# Side-chain swaps in an antibody Fv against CsbD

Our target is general stress protein CsbD.

Target sequence: MENNKLTLHAPWEEVKEKIKERVIGLTDEDLAYEEGHEDALLDRLARKMNRSTEEVKQFIESISFNKDIAS

Starting Fv, numbered sequentially along each chain: VH: EVQLVQSGAEVKKPGASVKVSCKASGYTFTSYEIHWVRQAPGQGLEWIGGINPGNLIIFYRRKFQGRVTMTADTSTSTVYMELSSLRSEDTAVYYCARFDYKERRGFDYWGQGTLVTVSS VL: DVQVTQSPSSLSASVGDRVTITCRSSQSLLDSDGKNQLSWYLHKPGKAPQLLIYEGSNRASGVPDRFSGSGSGTDFTLTISSLQPEDFATYYCQQLFSLPWTFGQGTKVEIK

Predicted complex (target, then binder):
């Protein structure tokens, strides 16, 4: 089981906007993401948010799965 | 030694805004987050959001999106929470609380609370 | 969102009683470092909440040893081994595993 793999249930651009609604002060550069580079995204956000990479991963995945993500 | 001292009670009309302050002392202000929790009459505790005064990253619950603003003033070691477009449901005691994001020991110190009453 | 649910919602007890309160989470609160991201608070009307237990089982500084936390993953318990007069209050669990951070609905411990 790959703990660093990011499993999204919505397009990243949609997920990214929901993250910005919940966490103020994140820039588009902070949220830059390319498939296959999940570790870089998670490490950058964890450092900025002062959270673990696991917490950030679970937060992002929850947002991607949550029905309150704008379609 | 650690203290969080909040501003006094407020009475507001629906549609107004309120700004509650939380002055921290006894610790390094920029090394801890300040979070806000409220309790409406007869209700439980509700997390509103929080701010890291070191980098000004702000977290908040979606239901307050667009109505809450948090700021920090490092020169006075004070965090502010402003809630706009007040409704009667916003009547509550508002608490600030400290969070050590490195040690993750819950909300270890709390302000004394600020009663905000929203009535016609 | 992660939800936490307390049981019971209220209870009546006498000084000296052993009191047990449970908190159940909609998903595991155990993080990758093996720490349960759950806290317990005591709250009296007109006072600020007080942290009792962090990480599921660690007693906060200055909290009497009659308070203990146990459990892991989804099921947690706060135990007061011998209830004192100052312990009549409402108790809350809080998950800090995932934003938004959420509290249980509270358990009111009343004098019998």
């Amino acid at each position: 089981m790959e703990n660093n793999k990011l499993t999204l249930h919505a397009p990243w651009e949609e997920v990214k906007e929901k993250i910005k609604e919940r966490v103020i002060g994140l820039t588009d550069e902070d949220l830059a993401y390319e498939e296959g580079h999940e570790d870089a995204l998670l490490d950058r956000l964890a450092r900025k948010m002062n959270r673990s990479t696991e917490e950030v991963k679970q937060f992002i995945e929850s947002i991607s799965f949550n029905k309150d993500i704008a379609s | 030694e650690v203290q969080l001292v909040q501003s006094g009670a407020e009475v507001k009309k629906p549609g107004a805004s309120v700004k509650v302050s939380c002055k921290a002392s006894g610790y390094t202000f920029t090394s801890y987050e300040i979070h806000w929790v409220r309790q409406a009459p007869g209700q439980g505790l509700e997390w509103i959001g929080g701010i890291n005064p070191g980098n000004l990253i702000i977290f908040y619950r979606r239901k307050f999106q667009g109505r809450v603003t948090m700021t920090a003033d490092t020169s006075t070691s004070t965090v502010y929470m402003e809630l706009s477009s007040l409704r009667s449901e916003d009547t509550a005691v508002y608490y600030c609380a400290r969070f050590d994001y490195k040690e993750r020991r819950g909300f270890d110190y709390w302000g004394q609370g600020t009663l905000v009453t929203v009535s016609s | 969102d992660v939800q936490v649910t307390q049981s019971p919602s209220s209870l009546s007890a006498s000084v000296g009683d052993r009191v047990t309160i449970t908190c159940r989470s909609s998903q595991s609160l155990l993080d990758s470092d093996g720490k349960n991201q759950l806290s317990w608070y005591l709250h009296k009307p007109g006072k600020a909440p007080q942290l009792l237990i962090y990480e599921g089982s660690n007693r906060a500084s200055g909290v009497p040893d009659r308070f203990s936390g146990s459990g892991s993953g989804t099921d947690f318990t706060l135990t007061i081994s011998s209830l004192q007069p100052e312990d009549f209050a409402t108790y809350y669990c809080q998950q800090l595993f995932s934003l938004p951070w959420t509290f249980g609905q509270g358990t009111k411990v009343e004098i019998k």

Every structure here, and every gain, loss or tie in binding, is a computational estimate rather than a measurement.

## Heavy-chain I57->Y

The prediction for heavy-chain I57->Y places it far below the running best, our starting design. In CDR-H2, the isoleucine rests against target G25 and K48. With tyrosine, the model cannot settle on a binding arrangement, so we have no new contacts to read. Glycine lets a neighbor come close to the backbone, and a large ring may not fit there.

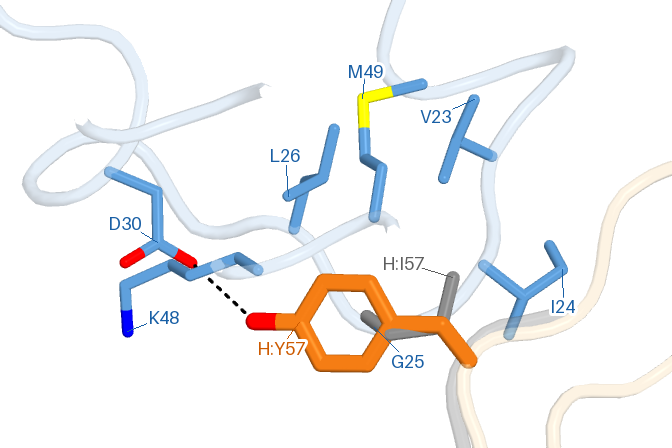
Heavy-chain I57->Y, with the old side chain in gray, the new one in orange, and target residues including G25 and K48 in blue. Throughout, dashed lines are the polar contacts of just the one model drawn; some don't hold up in repeat predictions, and the text doesn't count them.

## Heavy-chain I57->N

The heavy-chain I57->N variant is predicted to lose a great deal of affinity. Its placement on the target is also uncertain. Asparagine is close to isoleucine in size but polar, so bulk cannot be the whole story. The contact with target G25 and K48 probably needs nonpolar surface as well as a suitable shape.

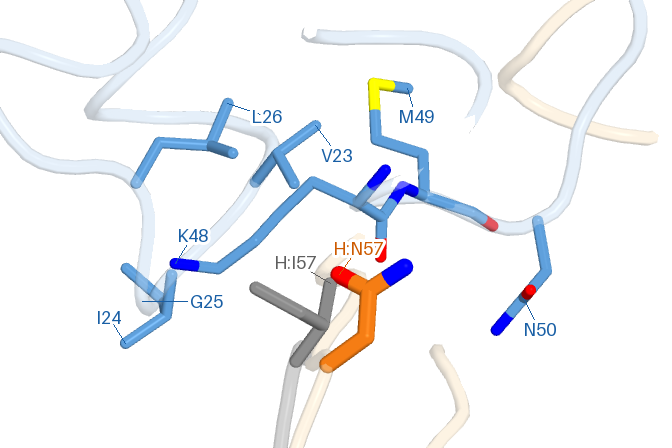
Heavy-chain I57->N, overlaid on the earlier design's pose near target G25, K48 and M49.

## Heavy-chain E33->Y

Variant heavy-chain E33->Y behaves in the model as a severely compromised binder. This CDR-H1 glutamate forms a salt bridge with target R51. We get no reliable picture of the tyrosine, but a neutral ring cannot supply that charge pairing.

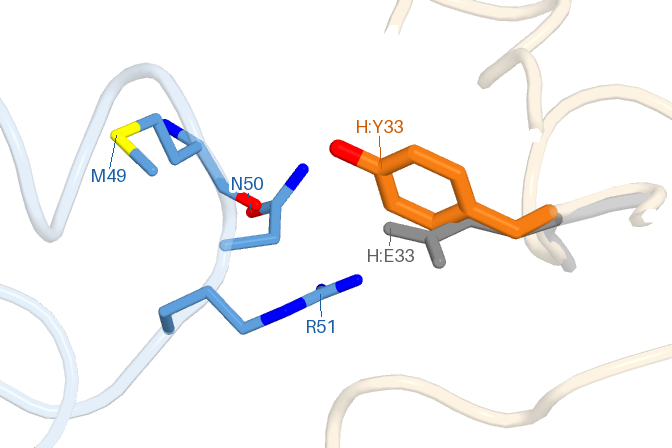
Heavy-chain E33->Y, overlaid on the earlier design's pose beside target M49, N50 and R51.

## Heavy-chain I58->M

There is reason to expect that heavy-chain I58->M makes binding neither stronger nor weaker. At this CDR-H2 position, both residues lie against target I24 and share a backbone-to-backbone hydrogen bond with it. That bond needs no particular side chain, and methionine seems to offer a comparable nonpolar surface. We keep the isoleucine.

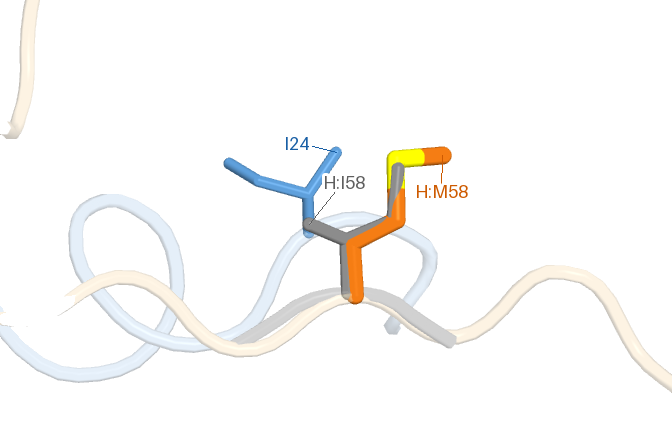
Heavy-chain I58->M beside target I24.

## Heavy-chain N55->D

When heavy-chain N55->D is evaluated for its effect on binding, the computed call is unfavorable. The CDR-H2 asparagine hydrogen-bonds to the backbone of target K48, while the variant's contacts are unresolved. Aspartate has nearly the same shape, but it lacks the amide donor and carries a charge, which would make it a poor partner for a backbone carbonyl.

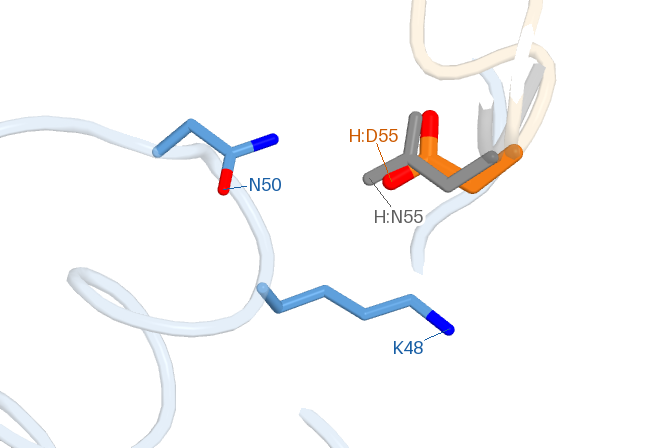
Heavy-chain N55->D with target K48 and N50.

## Heavy-chain I58->W

Modelling heavy-chain I58->W against the target places it below the running best. No dependable arrangement emerges, so we cannot say whether the hydrogen bond and side-chain contact with target I24 survive. Since methionine is tolerated, the likely difficulty is the size and rigidity of tryptophan.

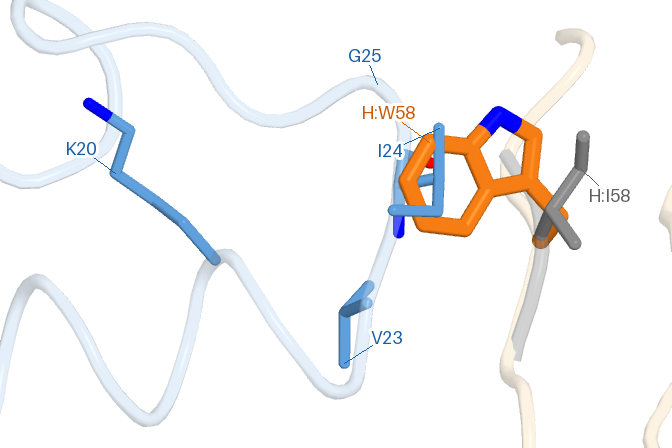
Heavy-chain I58->W, overlaid on the earlier design's pose near target K20, V23, I24 and G25.

## Heavy-chain E33->L

The heavy-chain E33->L variant suffers a large loss of predicted affinity. Leucine cannot form the salt bridge to target R51, and the model is unsure how this variant docks. An aromatic and an aliphatic replacement now fare similarly, which points to the missing negative charge as the common cause.

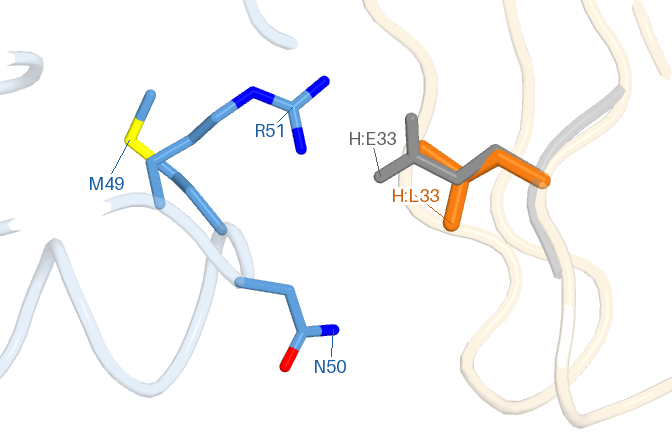
Heavy-chain E33->L, overlaid on the earlier design's pose beside target M49, N50 and R51.

## Heavy-chain Y32->A

Variant heavy-chain Y32->A is modelled as a binder roughly equivalent to the running best. Neither residue makes a steady target contact from this CDR-H1 position, which may be why a whole ring can go, right beside the sensitive heavy-chain E33. The tyrosine stays.

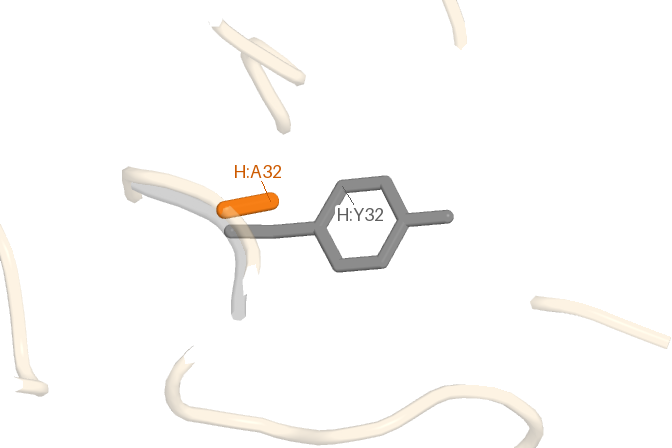
Heavy-chain Y32->A, with no target residue close enough to be drawn.

## Light-chain F97->L

We can expect light-chain F97->L to leave binding about as strong as before. In CDR-L3, phenylalanine leans on target Q58, whereas leucine only grazes target E55 and Q58. The ring's contact apparently contributes little. The swap is not carried forward.

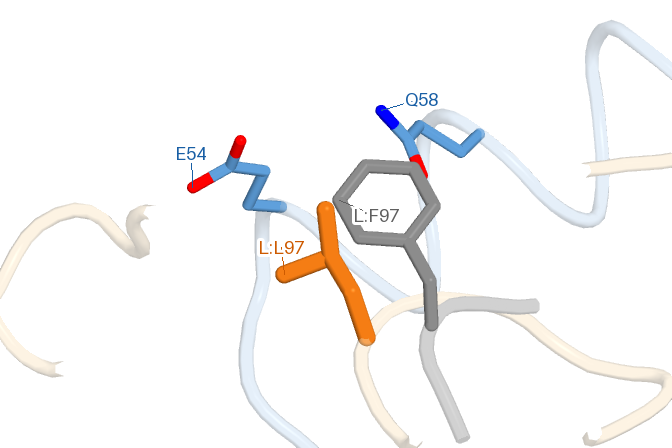
Light-chain F97->L with target E54 and Q58.

## Heavy-chain R104->S

For heavy-chain R104->S, the predicted effect on binding is unfavorable. This CDR-H3 arginine forms a salt bridge with target E55, but also sits near the like charge of target R51. Serine gives up both attraction and repulsion, and its own contacts cannot be assigned. The result suggests that the attraction matters more.

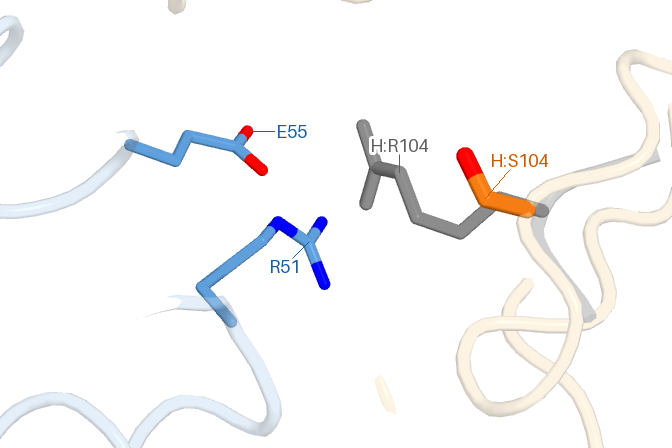
Heavy-chain R104->S with target R51 and E55.

## Heavy-chain I57->E

The calculation puts heavy-chain I57->E far below the running best. You might imagine glutamate pairing with target K48, but no trustworthy complex appears to support that. With tyrosine, asparagine and glutamate all costly, the patch at target G25 and K48 seems to want a compact hydrophobic side chain.

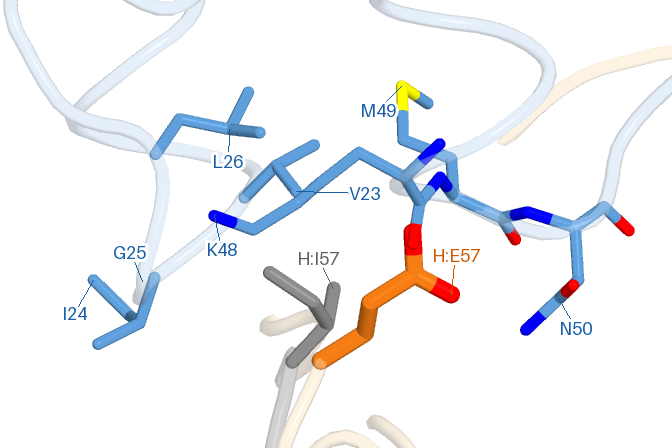
Heavy-chain I57->E, overlaid on the earlier design's pose near target G25, K48 and M49.

## Light-chain D31->N

The light-chain D31->N variant makes a large gain in predicted affinity and becomes the running best. The CDR-L1 aspartate has no steady target contact, and asparagine just brushes target S52 and E54. Such faint contacts hardly explain so large a change. One plausible reading is that removing a negative charge relieves repulsion from target E54 and neighboring E55.

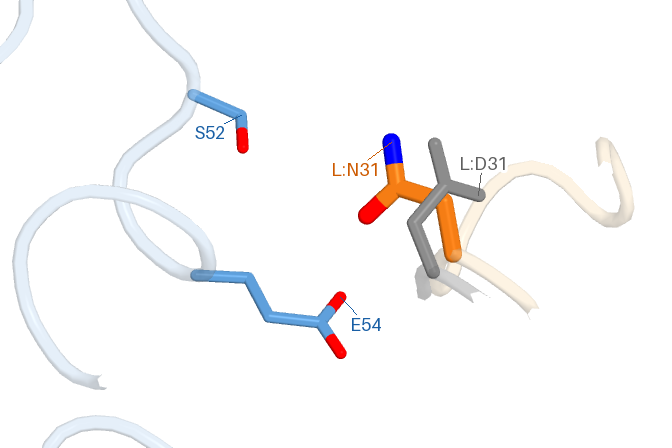
Light-chain D31->N with target S52 and E54.

## Light-chain P100->E

Variant light-chain P100->E behaves in the model as a much improved binder, even over the new running best. The CDR-L3 proline makes no lasting target contact, while glutamate forms a salt bridge with target R22.

The surroundings shift too. Target R22 gains a hydrogen bond from the backbone of heavy-chain Y60 and a contact with heavy-chain Q65. Light-chain L99 takes over from light-chain W101 against target R51, and light-chain F97 no longer rests on target Q58. The new charge pair is a likely driver, although losing proline may also let the loop adjust. We carry this swap forward with light-chain N31.

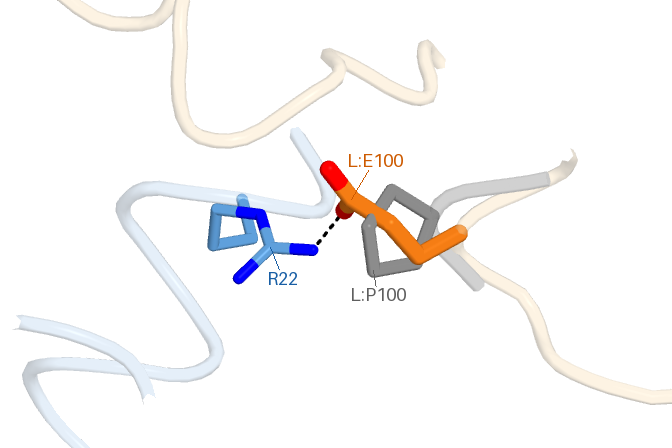
Light-chain P100->E with target R22.

## Light-chain S98->A

There is reason to expect little change in binding from light-chain S98->A. In CDR-L3, serine and alanine both only skim target Q58. Elsewhere, hydrogen bonds appear between heavy-chain Q65 and target E21, and between light-chain N31 and target S52 and E55, while heavy-chain R62 loses its contact with target I69. These shifts bring no clear net benefit, so we keep serine.

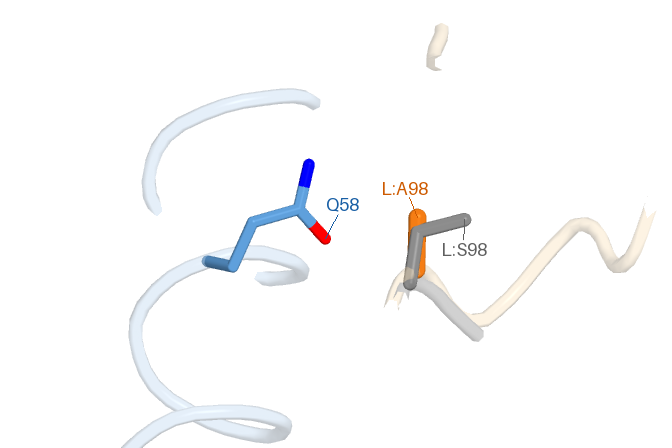
Light-chain S98->A with target Q58.

## Light-chain E100->D

When light-chain E100->D is evaluated for binding, the computed call is neutral. The shorter aspartate preserves the salt bridge with target R22, although heavy-chain R62 again loses contact with target I69. Either acid apparently has enough reach. The running best keeps glutamate.

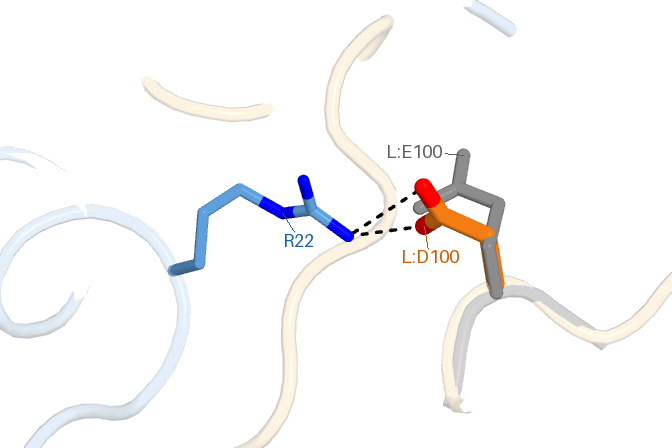
Light-chain E100->D with target R22.

## Light-chain D31->N and P100->E together

The overall best design carries these two swaps and an unchanged heavy chain. Its predicted binding is far better than that of the starting Fv, and its interface is modelled with confidence.

Final sequence: VH: EVQLVQSGAEVKKPGASVKVSCKASGYTFTSYEIHWVRQAPGQGLEWIGGINPGNLIIFYRRKFQGRVTMTADTSTSTVYMELSSLRSEDTAVYYCARFDYKERRGFDYWGQGTLVTVSS VL: DVQVTQSPSSLSASVGDRVTITCRSSQSLLNSDGKNQLSWYLHKPGKAPQLLIYEGSNRASGVPDRFSGSGSGTDFTLTISSLQPEDFATYYCQQLFSLEWTFGQGTKVEIK

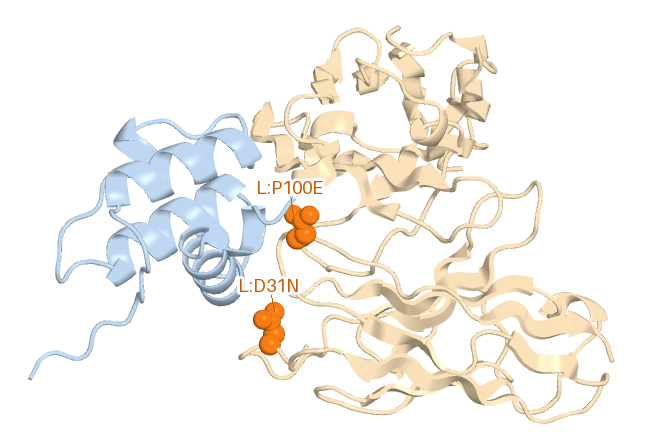
The whole final complex, with the target in pale blue, the binder in pale orange, and light-chain N31 and E100 as orange spheres.

So what does CsbD want from a binder? The predictions favor three charge pairs: an acid at heavy-chain 33 for target R51, arginine at heavy-chain 104 for target E55, and either acid at light-chain 100 for target R22. Near target E54, they favor neutral asparagine at light-chain 31.

In CDR-H2, they favor a hydrogen-bond donor at heavy-chain 55 for the backbone of target K48, isoleucine at heavy-chain 57 against target G25 and K48, and isoleucine or methionine at heavy-chain 58 against target I24. Heavy-chain F59, Y60, R62, Q65 and Y101 and light-chain L99 complete the modelled interface, though no variant tests them.

The predictions argue against removing the charges at heavy-chain 33 and 104, placing aromatic or polar residues at heavy-chain 57, putting tryptophan at heavy-chain 58, or using aspartate at heavy-chain 55 or light-chain 31.